Nanobody variants against a Thermomonosporaceae EF hand domain-containing protein

An aspartate, with a glutamate beside it, marks the helical face where a nanobody (VHH) is modelled on this EF hand domain-containing protein from Thermomonosporaceae. All structures and binding effects here are computational predictions, not laboratory results.

Target sequence: MTVESLLTAFRTIDVQDNGRLDLVGFTLVLDELGLTWSKAETQERFERADINHDGYITLDELQAMLDAL

Starting nanobody: QVQLVESGGGSVQAGGSLRLSCAASGSVGSIRALGWFRQAPGKEREGVAALRLGDGDPYYADSVKGRFTVSLDNAKNTVYLQMNSLKPEDTALYYCAALVNYRDRGGRPISELYWGQGTQVTVSA

Folding the sequences together gives this model.
């Protein structure tokens, strides 16, 4: 996937422009990008990306996670 | 375009149950995912649950896992949120949202979230 498509998907879901997604928002972004991970894998990847464990991931954290694929 | 109408909100005591409904109409074939969000006074809107229409494996916020269940009635184009063991901190305006794909007038593919008007849930001690 491209940086442009990731930014577009993130902005579609982050409607309050908080610069971050919770787990529900993350799953909607994955759906928009066409990624079909299992529930367990999705939750594990979200938890790993959530470095400060506040229940949110930033665009930079999401990009870093997707680049490691 | 998609229209979403929520219903089923109300007031209950802690420990009680409610079932919210979100009826979708219009171009419902373009819906890729449905979600429930909530916003308490003075707080940011937060995701509660999501259901992708392709695989039907719902996702939940940690704060509601084991208490809330999302389900879909395809025949009625209606998504439900069964809310059990309600707590005062569940008090919020609950919104249904639909992720929709369509094309604009220039033929460009666009994804957009459509929102309902919200239904109030109030849980008293």
């Amino acid at each position: 996937m491209t940086v442009e498509s990731l930014l577009t998907a993130f902005r579609t879901i982050d409607v309050q422009d908080n610069g971050r997604l919770d787990l529900v928002g993350f799953t909607l972004v994955l759906d928009e990008l066409g990624l079909t991970w299992s529930k367990a894998e999705t939750q594990e990847r979200f938890e790993r990306a959530d470095i400060n464990h506040d229940g949110y991931i930033t665009l930079d954290e999401l990009q870093a996670m997707l680049d490691a694929l | 375009q998609v229209q979403l109408v929520e219903s089923g909100g109300g007031s209950v005591q802690a420990g009680g149950s409610l079932r919210l409904s979100c009826a979708a109409s219009g171009s419902v074939g373009s819906i890729r995912a449905l979600g429930w969000f909530r916003q308490a006074p003075g707080k940011e809107r937060e995701g509660v649950a999501a259901l992708r229409l392709g695989d039907g494996d719902p996702y939940y916020a940690d704060s509601v896992k084991g208490r809330f269940t999302v389900s879909l009635d395809n025949a009625k184009n209606t998504v439900y949120l069964q809310m059990n063991s309600l707590k005062p901190e569940d008090t919020a305006l609950y919104y249904c949202a639909a992720l929709v794909n369509y094309r604009d007038r220039g033929g460009r593919p666009i994804s957009e979230l459509y929102w309902g008007q919200g239904t109030q849930v109030t849980v008293s001690a």

Numbering is sequential along each chain, with no antibody scheme applied. The aspartate and glutamate are target D31 and E32. All mutations are in the binder, and each variant is compared with the parent, the best design up to that point.

1. R52Y+Y59K makes predicted binding much weaker. In the parent, CDR2 residue R52 lies against target D31 and hydrogen bonds to the target W37 backbone, while Y59 covers target T27, K39 and T42. The variant cannot be placed reliably, but it plausibly suffers from losing a positive charge near an acid and adding one near a lysine.

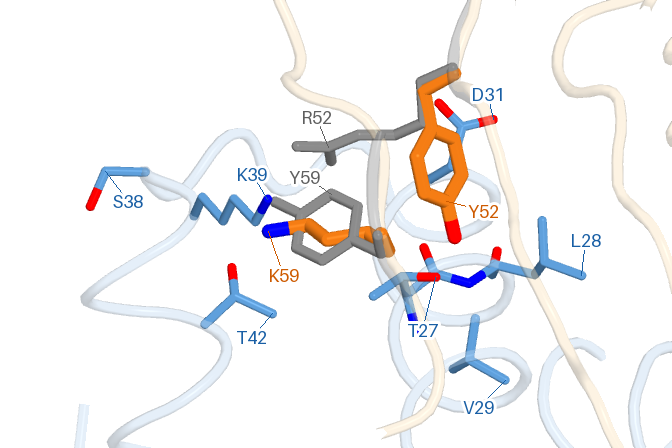
R52Y+Y59K laid onto the parent's pose near target T27, D31, K39 and T42, with old side chains gray, new ones orange and target residues blue. Each close-up shows one of several predicted models, with close polar atoms joined by dashes; the text follows the consensus of the predictions, so the two can differ.

2. A50P comes out far behind in the prediction. A50 in CDR2 only grazes target V24, T27 and L28, and the variant's position is uncertain. Proline may distort the binder's backbone here.

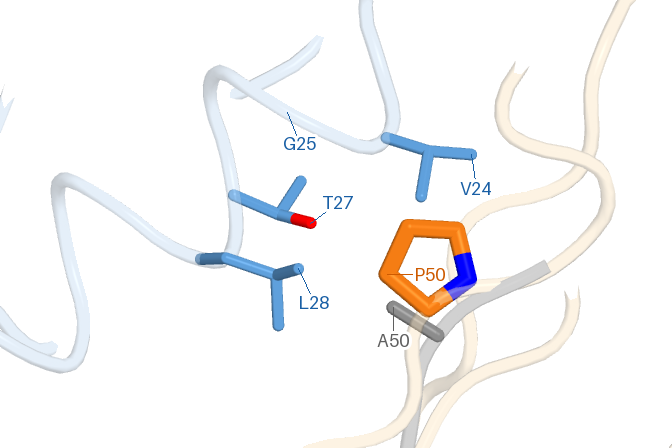
A50P overlaid on the parent's pose beside target V24, T27 and L28.

3. R52N+Y59K ranks much worse. Asparagine can hydrogen bond, but lacks arginine's charge and reach toward target D31 and W37. No dependable pose emerges, and since Y59K is present again, the two effects cannot be separated.

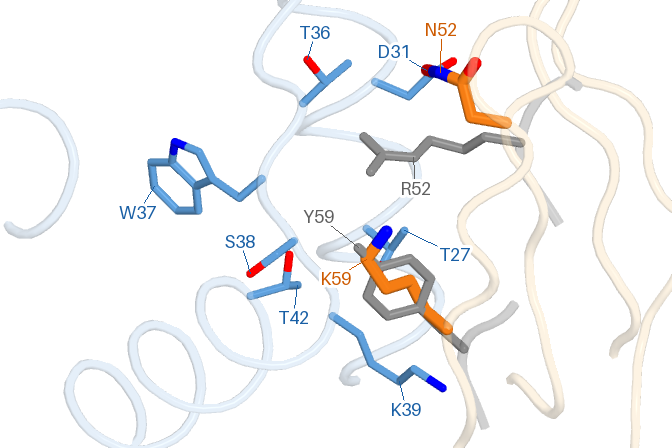
R52N+Y59K with target T27, D31, W37, K39 and T42.

4. With A33Y+L113Q, predicted affinity falls sharply. A33 in CDR1 brushes target L28 and D31, and L113 in CDR3 rests on target I13. The binding mode is unresolved; crowding by tyrosine and the loss of a nonpolar contact are both possible causes.

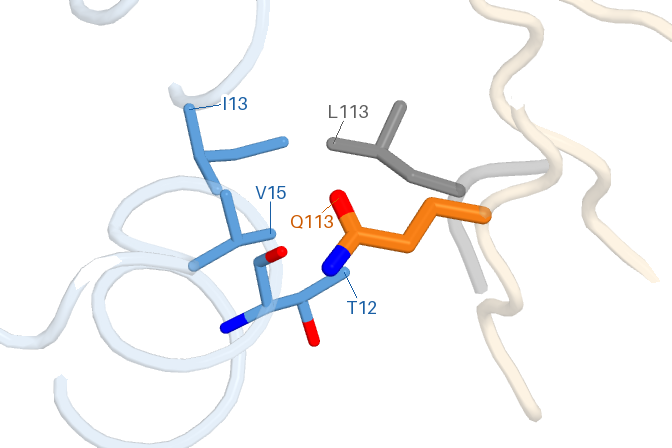
L113Q superposed on the parent's pose near target T12, I13 and V15.

5. Y59S+S111A is inferior by the score. It removes the ring lying across target T27, K39 and T42, along with the CDR3 hydroxyl that hydrogen bonds to target E32. Either loss could matter, and the model offers no firm placement.

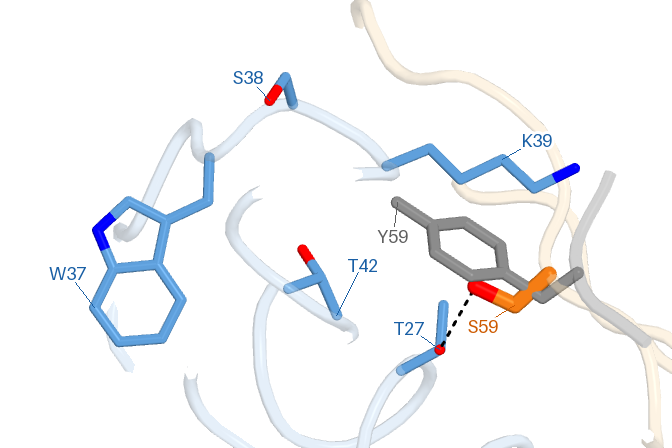
Y59S beside target T27, K39 and T42.

6. S111E gives weaker predicted binding. The parent's serine hydrogen bonds to target E32, so glutamate would bring two negative charges together. Repulsion is a reasonable inference, though the pose is too uncertain to show it.

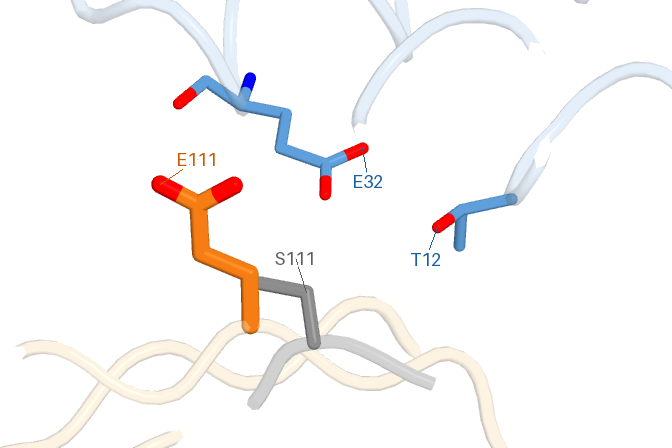
S111E with target T12 and E32.

7. D57R ranks worse. D57 in CDR2 sits against target K39, and arginine probably turns a compatible pairing into a repulsive one. The new contacts cannot be established.

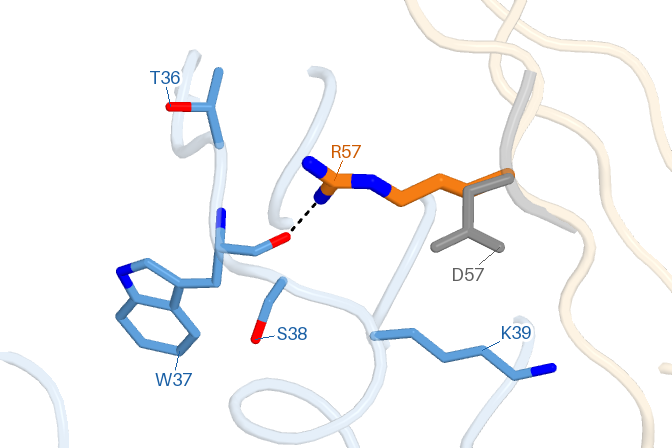
D57R near target S38 and K39.

8. Y59H+E112Y comes out about level in the prediction, and is not kept. Histidine still covers target T27, K39 and T42, without the hydrogen bond to T42, while binder A50 and R52 gain contact with target T27. A ring may therefore matter more than the hydroxyl. In CDR3, E112 only skims target T12, and Y112 finds no stable partner.

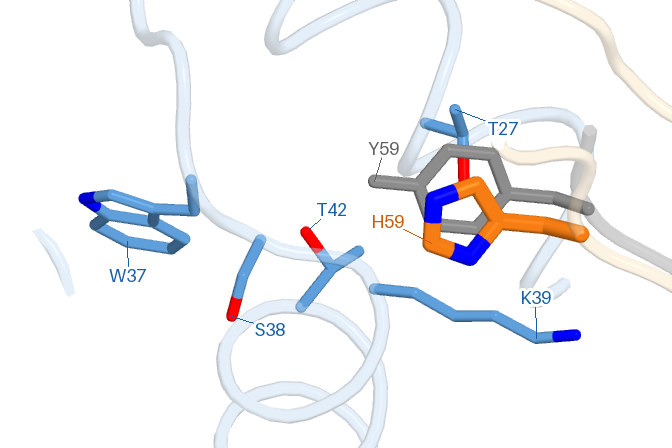
Y59H against target T27, K39 and T42.

9. Predicted affinity falls with A33K+R52Y. Lysine might seem suited to nearby target D31, but it is much longer than alanine, and R52's contacts with target D31 and W37 are given up at the same time. Without a trustworthy pose, the cause stays open.

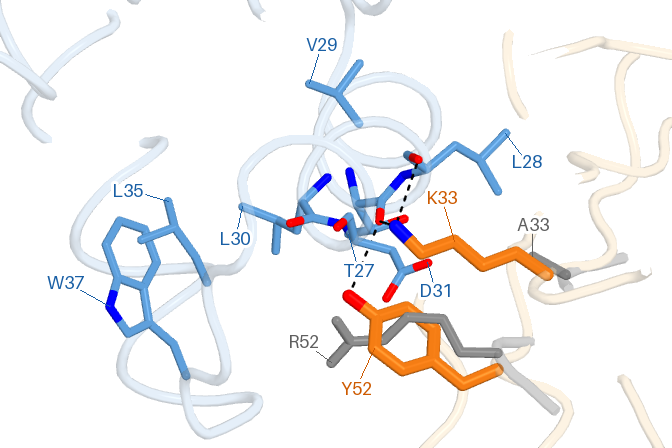
A33K+R52Y near target L28, D31 and W37.

10. L99V makes predicted binding much stronger. In CDR3, leucine meets only target E32, whereas valine fits against target L28, D31 and E32. Framework F37 of the binder also gains target G25, although R52 no longer rests on target D31. The shorter, branched side chain probably lets the helix seat more closely. This variant becomes the parent.

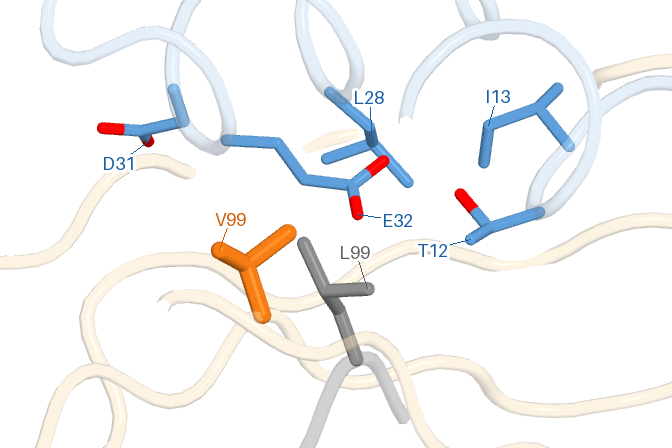
L99V beside target L28, D31 and E32.

11. A33P+L113I is far inferior by the score. In the new parent, A33 touches target D31, and L113 spans target I13, L28 and E32. Proline could disturb CDR1, or isoleucine's branching could spoil the CDR3 fit; the complex is too uncertain to tell.

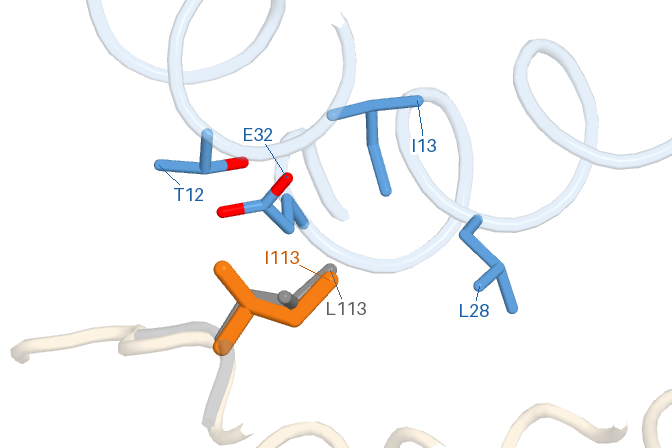
L113I laid onto the parent's pose near target I13, L28 and E32.

12. P58T+L113F comes out far ahead in the prediction. T58 in CDR2 keeps proline's backbone hydrogen bond to target K39. F113 retains target I13, L28 and E32 and adds T12, while CDR3 residue N101 gains a hydrogen bond to the target D31 backbone. Wider coverage by the ring or a less constrained CDR2 could each contribute. Both mutations are carried forward.

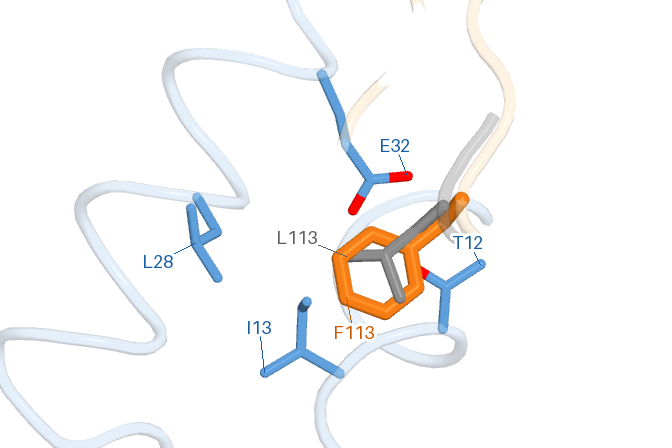
L113F among target T12, I13, L28 and E32.

13. A33S+D55M leaves predicted affinity essentially unchanged. Serine turns alanine's contact with target D31 into a hydrogen bond, and position 55 in CDR2 stays off the target with either residue. Binder R52 picks up target D31 and the L35 backbone, and Y59 reaches target L23. These additions bring no net gain, so the parent stays.

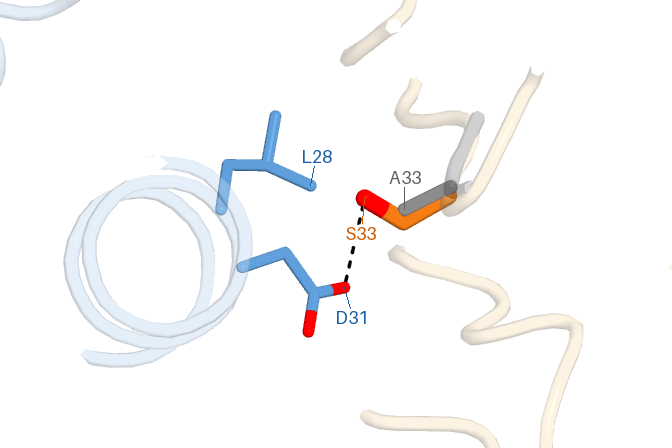
A33S with target L28 and D31.

14. R32K+F113Y ranks far worse. R32 in CDR1 forms a salt bridge with target D31 and hydrogen bonds to the target D31 and L35 backbones; lysine hardly reaches D31. Y113 keeps target T12 and I13, adds A9 and bonds to the L28 backbone, but loses contact with E32. Binder A33, V99 and N101 all let go of target D31. That broad loss may outweigh the gains, though neither mutation is isolated.

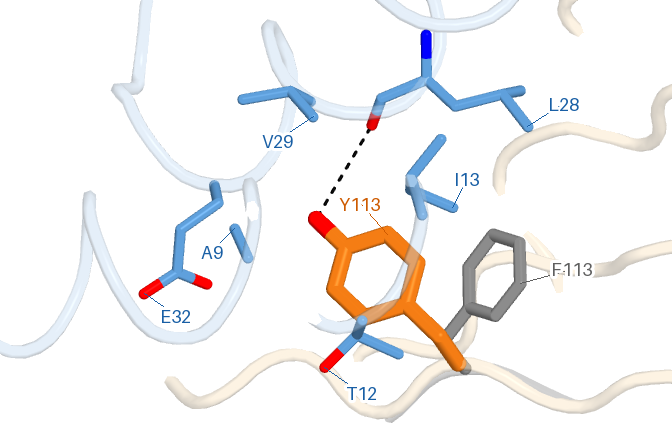
F113Y near target A9, T12, I13, L28 and E32.

15. With N101R+F113L, predicted affinity rises. R101 preserves asparagine's hydrogen bond to the target D31 backbone, adds a salt bridge to D31, and lies along target E32 and G34. The restored L113 holds target T12, I13 and E32 but not L28, and framework W115 gains target I13. Charge pairing is an appealing explanation, but the mutations act together. This is the new parent.

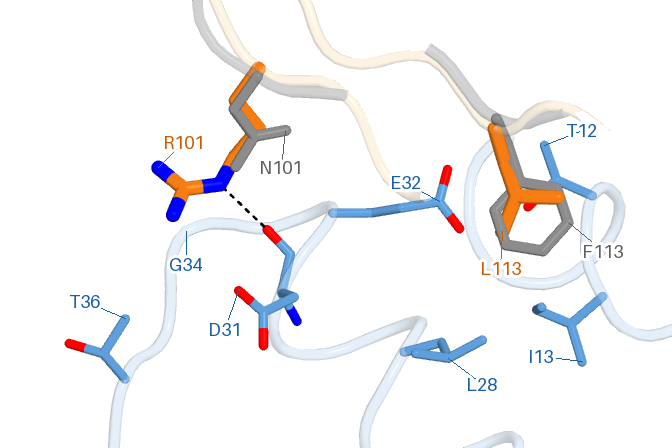
N101R+F113L with target T12, I13, D31, E32 and G34.

16. A33Y+R52A gives much weaker predicted binding. Y33 spreads over target T27, L28 and D31, but A52 loses arginine's salt bridge to D31 and its hydrogen bond to the target W37 backbone. Binder F37, V99 and L113 each shed a contact too. The added bulk apparently cannot replace the arginine, and may itself disturb the fit.

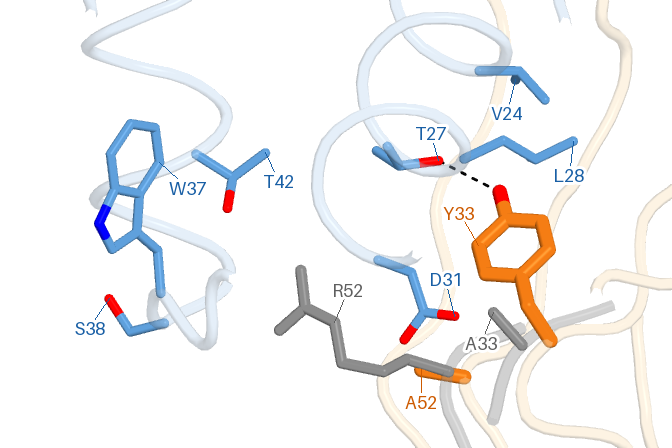
A33Y+R52A near target T27, L28, D31 and W37.

17. Y59D falls far behind in the prediction. Aspartate hydrogen bonds to target T27 and Q43, but gives up the ring's coverage of T27, K39 and T42. Farther away, binder L113 loses target E32, and W115 loses target T12 and I13. Together with the tolerated histidine, this suggests that position 59 needs a flat ring more than extra hydrogen bonds.

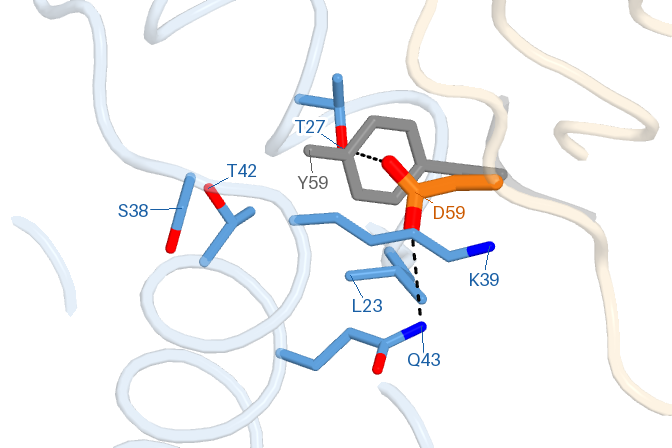
Y59D beside target T27, K39, T42 and Q43.

The best design is variant 15, which carries P58T+L99V+N101R. It ranks far better than the starting nanobody, and its interface is predicted with confidence.

Final nanobody: QVQLVESGGGSVQAGGSLRLSCAASGSVGSIRALGWFRQAPGKEREGVAALRLGDGDTYYADSVKGRFTVSLDNAKNTVYLQMNSLKPEDTALYYCAAVVRYRDRGGRPISELYWGQGTQVTVSA

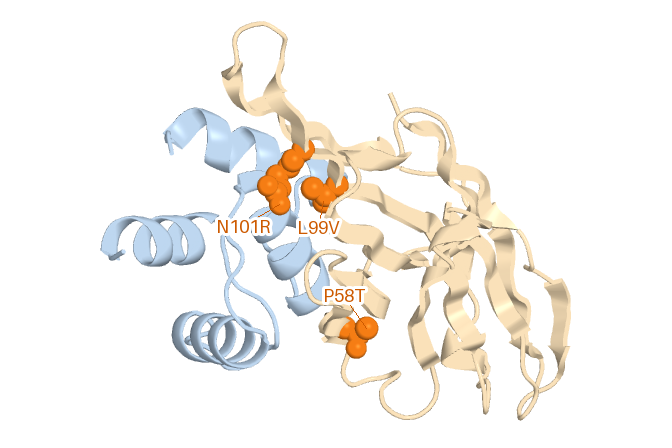
The whole final complex, with the target pale blue, the binder pale orange and side chains that differ from the start as orange spheres.

The predictions favor a binder that surrounds target D31 with arginines at 52 and 101 and a compact valine at 99, the only mutation to improve the ranking on its own. Every variant lacking R52 ranks worse, although each has a second mutation. R32 has no steady contact in the final model, but its one replacement belongs to a much poorer variant. Near target E32, serine suits binder position 111. Leucine or phenylalanine at 113 covers target T12 and I13, while variants with glutamine, isoleucine or tyrosine there fall behind.

Along target T27, K39 and T42, the models favor a ring at binder position 59, aspartate at 57 and a backbone hydrogen bond from 58, threonine in the best design. The unmutated framework supplies the rest: F37 and W115 cover nonpolar target residues, E44 pairs with target R20, and the R45 and G47 backbones bond to target Q16 and D22. The predictions argue against proline at 50, like charges facing target E32 or K39 and, less certainly, anything but alanine or serine at 33.